# Nanobody mutations at a strand surface of a pyridoxamine 5'-phosphate oxidase family protein

The site posed a problem of mixed chemistry: a binder had to cover valine-rich β-strands while accommodating an arginine, a glutamate and exposed backbone groups. The target was a pyridoxamine 5'-phosphate oxidase family protein from Georgenia yuyongxinii, possibly a single domain of it, and the binder was a nanobody. All structures and outcomes came from prediction, and no binding was measured.

Target sequence: MSIKVEVAELGAAMAEHDFAYLLSPGQERPHVVALVPRLVGGELVLDSPGRSALALAGDHPAVTLVFPPRQASGFTLIVDGVVRAVDAESDSSGVPTLTVVPAHAILHRPAVRTS

Starting nanobody: QVQLVESGGGLVQAGGSLRLSCAASGNFNANRVMGWYRQTPGSQRELVATIELEYGKGAGNTNYVDSVKGRFTISGDNAKNTVYLQMSSLKPEDTAVYYCNLQFKYKDRVLPGDYWGQGTQVTVSS

Predicted complex (target, then binder):
């Protein structure tokens, strides 16, 4: 079961989740890392996403964030987005970041077993 | 957060010229559509001109509202994340606040949400 989430309502949906997996397109397999996205001005800011995710973002800017539910009966929030900025080497002593513009979001419920 | 800073507005006599600039903050690893809108009191914002800025390729397609075709030219400097509106043969009806806009784009689709500058006043005296 999937329910569309408007981008303007993304903050409310994210408030029901603790963290996300960032899925970056890889050559053979997607690269996956767990992180806590921040919503800033309608954009998803990903602090310290790891060297592989930073390197992949240039050629493969289309990414997905998967927020698992807190409870088994809950919905997974899935956000498709596009990396619009990569800050890998800042002189300001900041952490590396990716900035992602959300394009599409859904709430998805896993299949319920009836045993 | 994306910030857009407009400049170049002012007072000019009819028939004159102005050049507006809009600088977008940060480094952009994505395609976007940037452009200019204008608004007079009591009216909705009106599209004036847009330009596509393609990551790694530079400026692409432009679009203009009919009332400014042949008089205004939009251009972009992809390396500076800046777009320009060269306004020539200005008329009193061009008097408005001009706003810069940016929308991110992936392939052929404009992504949800857009970003606005604070606006710059253009006044054309008769």
């Amino acid at each position: 079961m999937s329910i569309k989430v408007e981008v303007a309502e993304l903050g409310a949906a994210m408030a029901e989740h603790d963290f996300a997996y960032l899925l970056s397109p890889g050559q053979e397999r997607p690269h996956v890392v767990a992180l806590v996205p921040r919503l800033v001005g309608g954009e998803l800011v990903l602090d310290s996403p790891g060297r592989s995710a930073l390197a992949l973002a240039g050629d493969h800017p289309a990414v997905t964030l998967v927020f698992p539910p807190r409870q088994a009966s809950g919905f997974t929030l899935i956000v498709d987005g596009v990396v619009r900025a990569v800050d890998a080497e800042s002189d300001s002593s900041g952490v590396p970041t990716l900035t992602v513009v959300p394009a599409h979001a859904i709430l998805h419920r896993p299949a319920v077993r009836t045993s | 957060q994306v910030q857009l800073v407009e400049s170049g507005g002012g007072l000019v006599q009819a028939g004159g010229s102005l050049r507006l600039s809009c600088a977008a903050s940060g480094n952009f690893n994505a395609n976007r559509v940037m452009g200019w809108y204008r608004q007079t009191p009591g009216s909705q914002r009106e599209l004036v001109a847009t330009i596509e800025l393609e990551y790694g390729k530079g400026a692409g397609n432009t679009n203009y509202v009919d009332s400014v075709k042949g008089r205004f030219t939009i251009s972009g400097d992809n390396a500076k994340n800046t777009v320009y509106l060269q306004m020539s043969s200005l008329k009193p009806e061009d008097t408005a606040v001009y706003y810069c806009n940016l929308q991110f784009k992936y392939k052929d689709r404009v992504l949800p949400g857009d970003y606005w500058g604070q606006g710059t006043q253009v006044t054309v005296s008769s």

Residues were numbered sequentially along each chain, not by an antibody scheme. In the nanobody's CDR1, Asn29 and Ala30 lay along target residues Arg84 to Val86. In CDR3, Phe104, Tyr106, Leu111 and Pro112 covered a largely nonpolar patch that included target Val82, Val101 and Ala103, while Tyr115 met target Glu43. Every mutation was made in the nanobody, on the best design so far, called the reference.

## Phe28 to Gln and Tyr115 to Gln

Combining Phe28 to Gln with Tyr115 to Gln gave a large predicted loss. In the reference, Phe28 only grazed target Arg84, whereas Tyr115 rested against target Glu43 and hydrogen-bonded to it. The mutant could not be placed reliably on the target, so its contacts were unknown and neither mutation could be singled out.

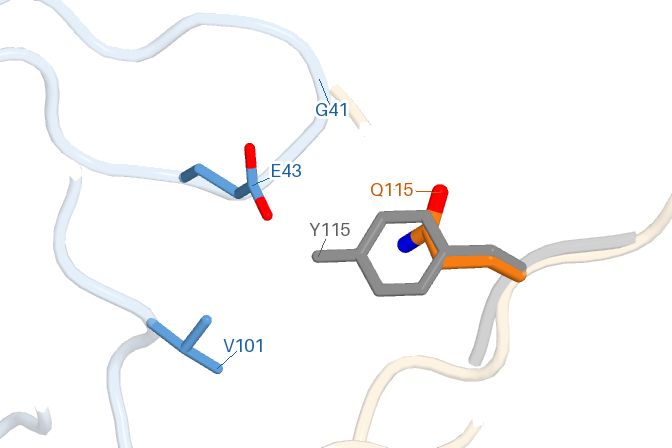
Tyr115 to Gln is overlaid on the reference pose near target Gly41, Glu43 and Val101, with the old side chain gray, the new one orange and target residues blue. Throughout, dashed lines are the polar contacts of just the one model drawn; the description keeps to bonds found in a majority of the models.

## Tyr115 to Ile

Tyr115 to Ile was strongly disfavored by the calculation, and no dependable binding mode emerged. Isoleucine kept a hydrophobic side chain but had neither the flat ring nor the hydroxyl, suggesting that greasy bulk alone did not suit target Glu43.

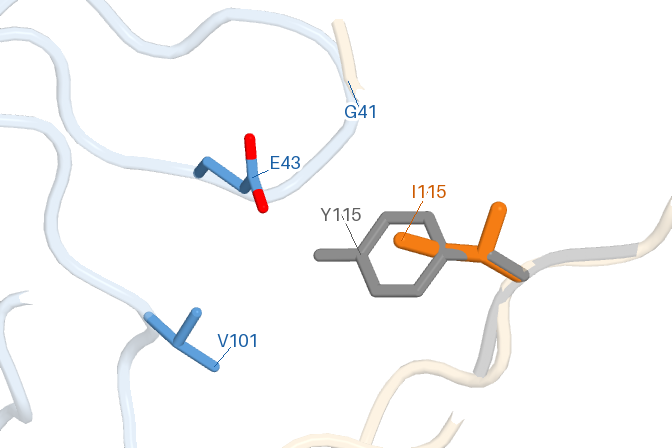
Tyr115 to Ile is overlaid on the reference pose beside target Gly41, Glu43 and Val101.

## Ala30 to Gly

With Ala30 to Gly, computed binding went down sharply. Alanine had packed against target Arg84, and the mutant's position was uncertain. Glycine removed the methyl group and allowed more backbone motion, either of which could have loosened CDR1.

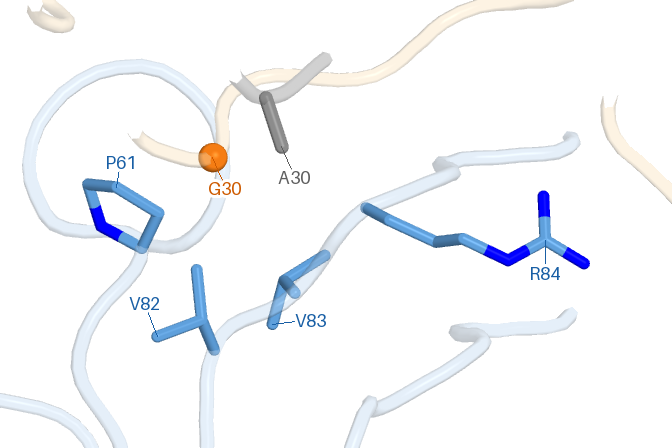
Ala30 to Gly is shown with target Pro61, Val82, Val83 and Arg84.

## Phe28 to Asp and Pro112 to Trp

Phe28 to Asp together with Pro112 to Trp produced a large predicted loss and no trustworthy complex. Aspartate placed a negative charge near target Arg84, while tryptophan replaced a compact ring that had fitted against target Val7 and Ala103. Any benefit from the charge was undetectable in this pairing.

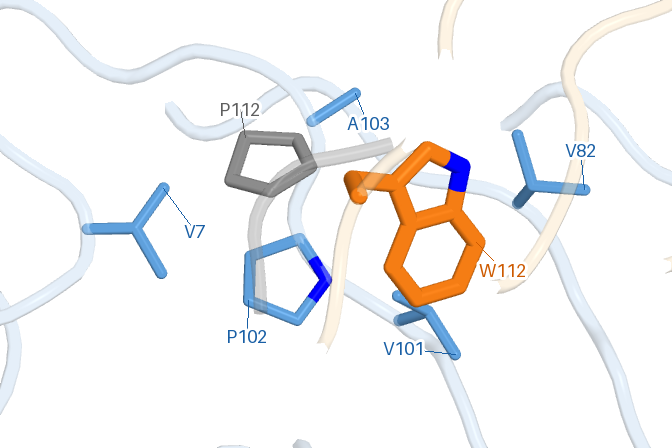
Pro112 to Trp is overlaid on the reference pose among target Val7, Val82, Val101, Pro102 and Ala103.

## Asn29 to Thr and Pro112 to Ser

The pair Asn29 to Thr and Pro112 to Ser was disfavored by the calculation. Asn29 had hydrogen-bonded to the backbone of target Arg84 and Val86 and packed on Ala85 and Val86. Threonine introduced branching beside the backbone, and serine gave up proline's rigidity. Without a reliable pose, their effects could not be separated.

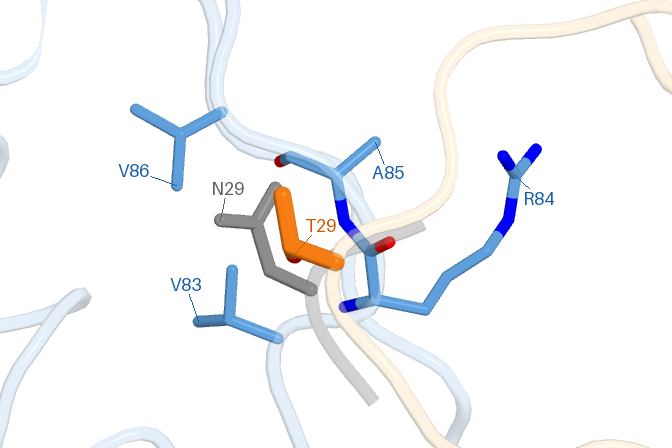
Asn29 to Thr is shown along target Val83, Arg84, Ala85 and Val86.

## Phe28 to Leu

Phe28 to Leu alone lowered computed binding steeply and left the docking unresolved. The marginal contact between Phe28 and target Arg84 did not explain so large an effect. The phenyl ring may instead have supported the shape of CDR1.

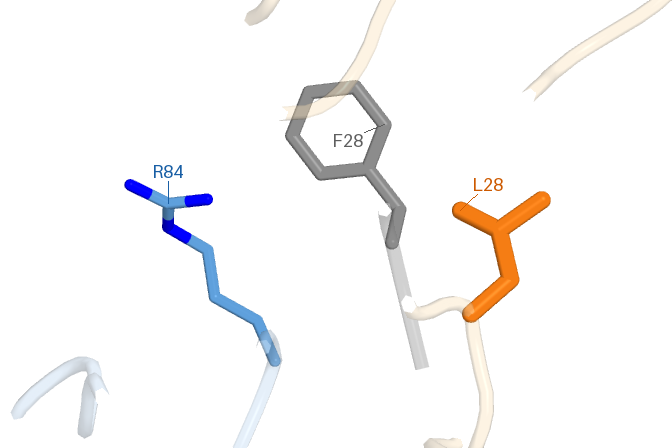
Phe28 to Leu is shown near target Arg84.

## Tyr115 to Glu

A large predicted loss followed Tyr115 to Glu, with no well-defined complex. Repulsion from target Glu43 was plausible, but neutral isoleucine had also fared badly. The common explanation was more probably the removal of tyrosine's combined packing and hydrogen bonding.

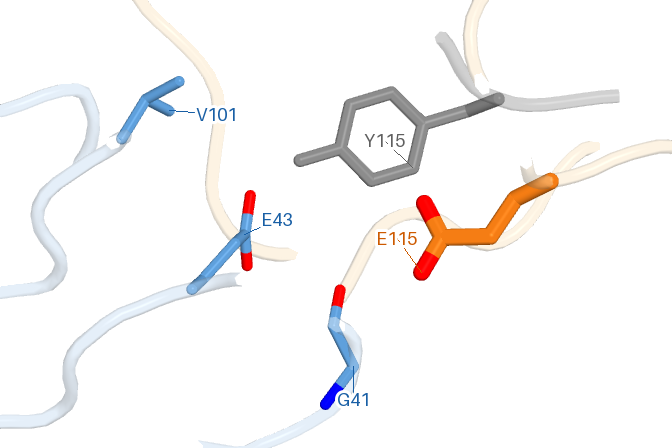
Tyr115 to Glu is overlaid on the reference pose beside target Gly41, Glu43 and Val101.

## Pro112 to Tyr

Computed binding went down with Pro112 to Tyr, and the nanobody's placement became uncertain. Tyrosine may have been too large for the space against target Val7 and Ala103, and it also released the backbone constraint imposed by proline.

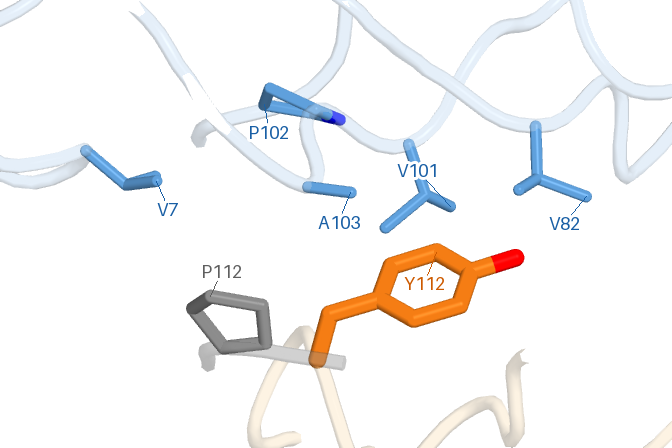
Pro112 to Tyr is overlaid on the reference pose among target Val7, Val82, Val101, Pro102 and Ala103.

## Phe28 to Trp

The calculation strongly disfavored Phe28 to Trp and offered no credible pose. Neither a larger aromatic nor the smaller leucine could stand in for phenylalanine. This suggested a specific shape requirement, which the slight contact with target Arg84 did not reveal.

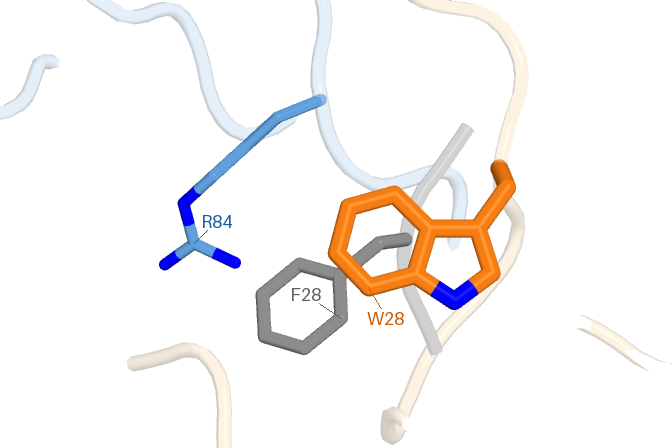
Phe28 to Trp is shown near target Arg84.

## Pro112 to Glu

Pro112 to Glu caused a large predicted loss, again without a settled binding mode. A carboxylate was a poor chemical match for target Val7 and Ala103. Since every mutant lacking Pro112 had declined, the small, rigid ring itself probably mattered. The starting design remained the reference.

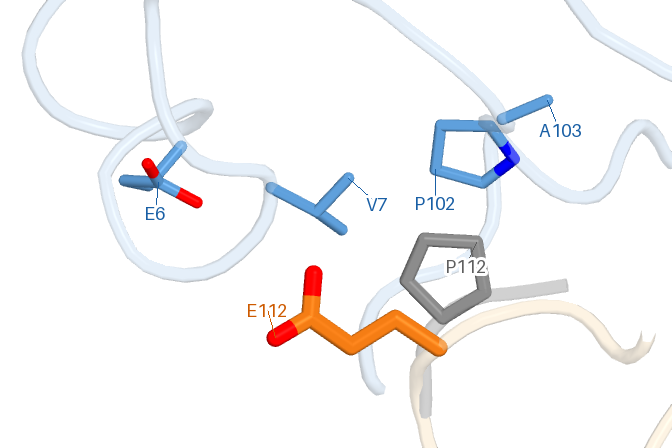
Pro112 to Glu is overlaid on the reference pose near target Glu6, Val7, Pro102 and Ala103.

## Asn29 to Leu and Ala30 to Val

Asn29 to Leu with Ala30 to Val gave a predicted gain, and this mutant became the reference. Leu29 gave up the hydrogen bond to target Val86 but kept the backbone-to-backbone bond with Arg84, and its packing now included Arg84 as well as Ala85 and Val86. Val30 lay against target Arg84, as alanine had. Greater nonpolar coverage of the strand, probably including the arginine's hydrocarbon stem, may have outweighed the lost bond. Neither mutation was tested alone.

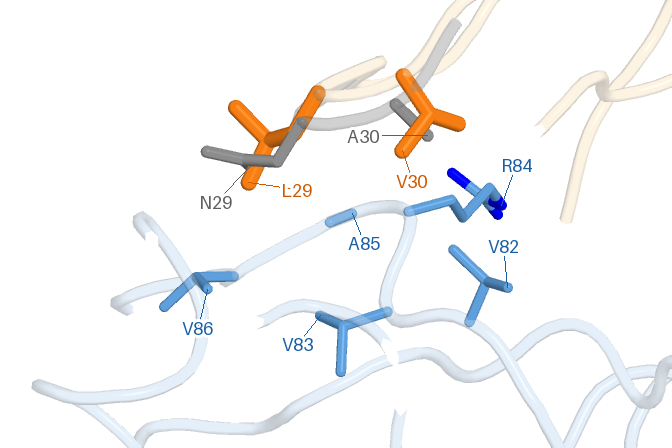
Asn29 to Leu and Ala30 to Val are shown along target Val82, Val83, Arg84, Ala85 and Val86.

## Arg32 to Tyr

Arg32 to Tyr left computed binding essentially unchanged and was not kept. Neither side chain made lasting contact with the target. A backbone hydrogen bond that the reference made between nanobody Asn27 and target Arg84 disappeared at no evident cost.

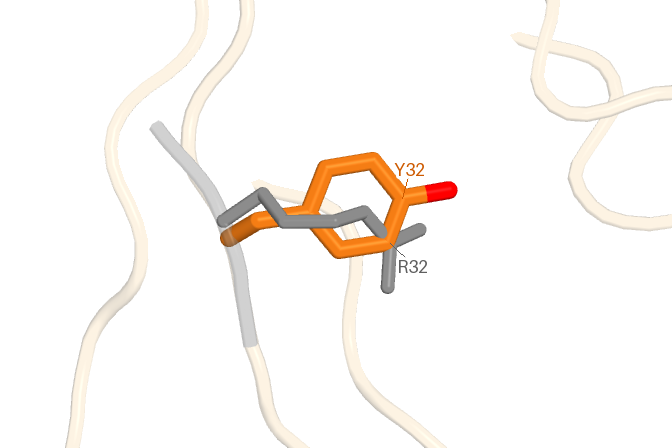
Arg32 to Tyr is shown with no target residue close enough to be drawn.

## Tyr106 to Phe

The calculation was indifferent to Tyr106 to Phe, so tyrosine stayed. Both rings packed against target Pro61, Ala62 and Val82. The hydroxyl therefore appeared dispensable on this nonpolar patch.

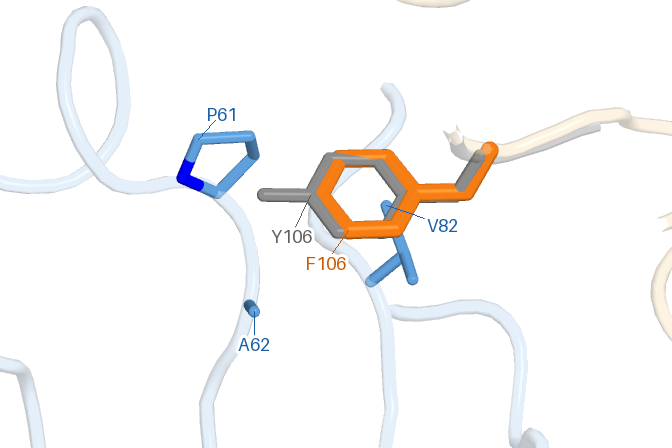
Tyr106 to Phe is shown against target Pro61, Ala62 and Val82.

## Val30 to Met

Val30 to Met brought no appreciable predicted change and was set aside. Methionine kept the contact with target Arg84 and also reached Val82 and Val101. The position had room for a longer side chain, but the cost of ordering a flexible one may have offset the added packing.

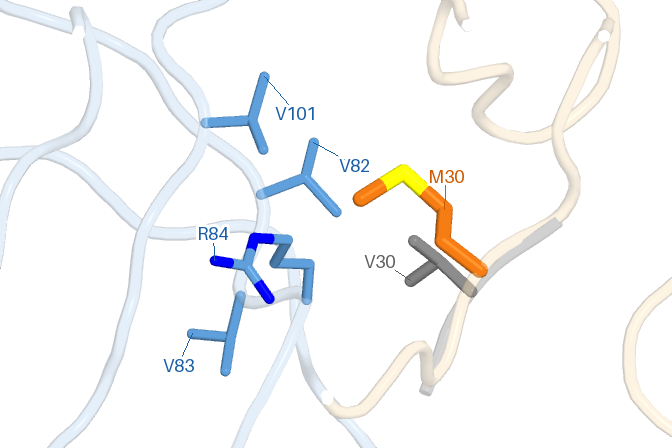
Val30 to Met is shown with target Val82, Val83, Arg84 and Val101.

## Gly113 to Leu

Gly113 to Leu was favored by the calculation and was carried into the reference. Glycine had made no persistent target contact, whereas leucine packed on target Gly42 and Val101. Nearby, nanobody Leu111 gained a contact with target Ala103. The new side chain probably filled unused space at the edge of the hydrophobic patch and may have steadied CDR3.

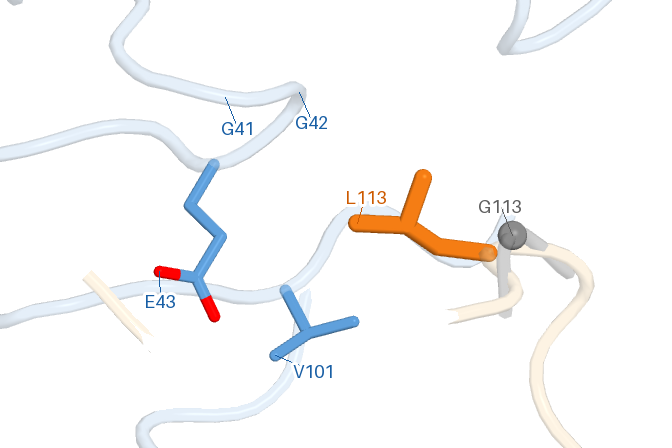
Gly113 to Leu is shown with target Gly41, Gly42, Glu43 and Val101.

## Tyr106 to Asn

After Tyr106 to Asn, computed binding fell sharply and no reliable pose remained. A short polar amide was poorly suited to covering target Pro61, Ala62 and Val82. Given that phenylalanine had been tolerated, the ring's broad nonpolar surface seemed to be the important feature.

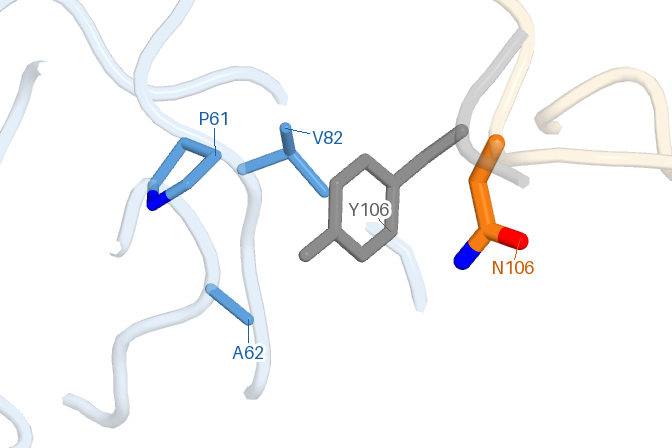
Tyr106 to Asn is overlaid on the reference pose against target Pro61, Ala62 and Val82.

## Val30 to Pro

Val30 to Pro resulted in a predicted loss. Proline still packed on target Arg84, but neighboring nanobody Leu29 lost its contact with target Val86. Proline's restricted backbone may have shifted CDR1 along the strand. Alanine, valine and methionine had all been accommodated here, unlike glycine and proline, the residues with unusual backbone preferences.

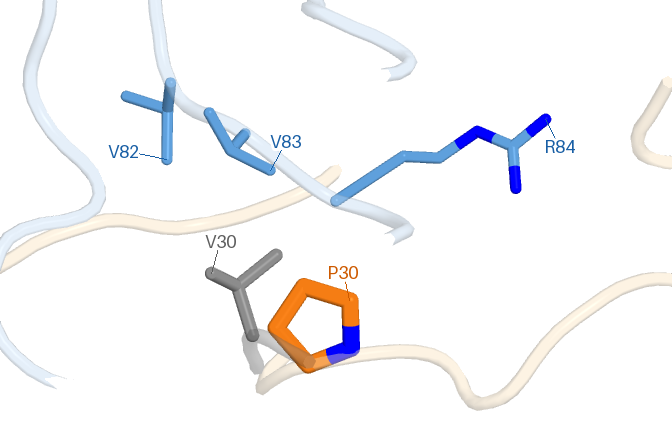
Val30 to Pro is shown with target Val82, Val83 and Arg84.

## Leu111 to Tyr

Leu111 to Tyr made computed binding go down. Tyrosine retained leucine's contacts with target Val82, Val101 and Ala103 and added Gly81 and Pro102, so lost contacts did not account for the result. The larger ring may have fitted less comfortably, or its hydroxyl may have been buried without a partner.

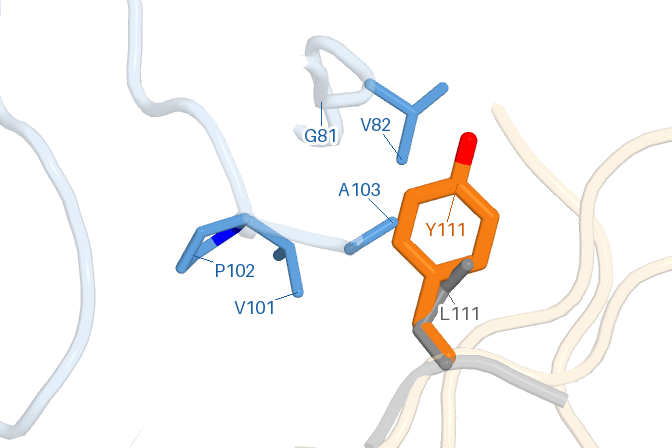
Leu111 to Tyr is shown among target Gly81, Val82, Val101, Pro102 and Ala103.

## The resulting design

The best design carried Asn29 to Leu, Ala30 to Val and Gly113 to Leu. It showed a large predicted gain over the start, and its interface was modelled with confidence.

Final nanobody: QVQLVESGGGLVQAGGSLRLSCAASGNFLVNRVMGWYRQTPGSQRELVATIELEYGKGAGNTNYVDSVKGRFTISGDNAKNTVYLQMSSLKPEDTAVYYCNLQFKYKDRVLPLDYWGQGTQVTVSS

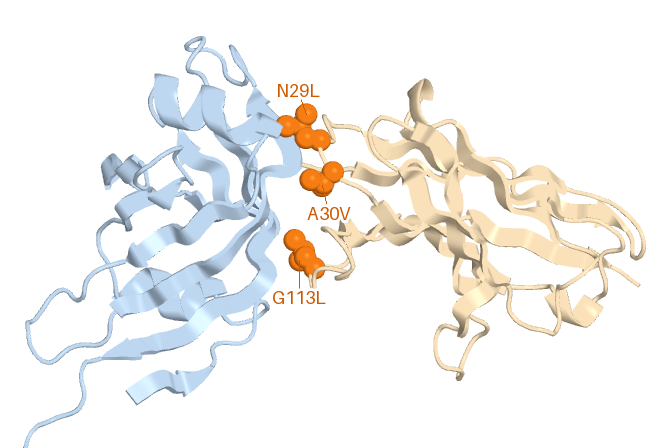
The final complex is shown with the target pale blue, the nanobody pale orange and the side chains that differ from the start as orange spheres.

## What the predictions favored at this site

Along target Arg84 to Val86, the predictions favored a CDR1 that combined backbone hydrogen bonding with nonpolar packing, supplied by nanobody Leu29 and Val30 as a pair. Position 30 also accepted methionine, but glycine and proline were disfavored. Phe28 was best retained despite its minimal target contact.

In CDR3, the calculation preferred an aromatic ring at 106 over target Pro61, Ala62 and Val82, and leucine rather than tyrosine at 111 over Val82, Val101 and Ala103. It favored proline at 112 against target Val7 and Ala103, leucine at 113 against Gly42 and Val101, and tyrosine at 115 to pack on and hydrogen-bond with Glu43. Nanobody Phe104, on target Arg84 and Val101, and framework Gln1, on target Val40, also lay in the interface but were never varied.

Overall, the predictions favored well-fitted hydrophobic side chains anchored by hydrogen bonds to target Arg84 and Glu43. They argued against short polar or charged residues on the nonpolar patch, against replacing nanobody Phe28, Pro112 or Tyr115, and against adding bulk merely to touch more of the target.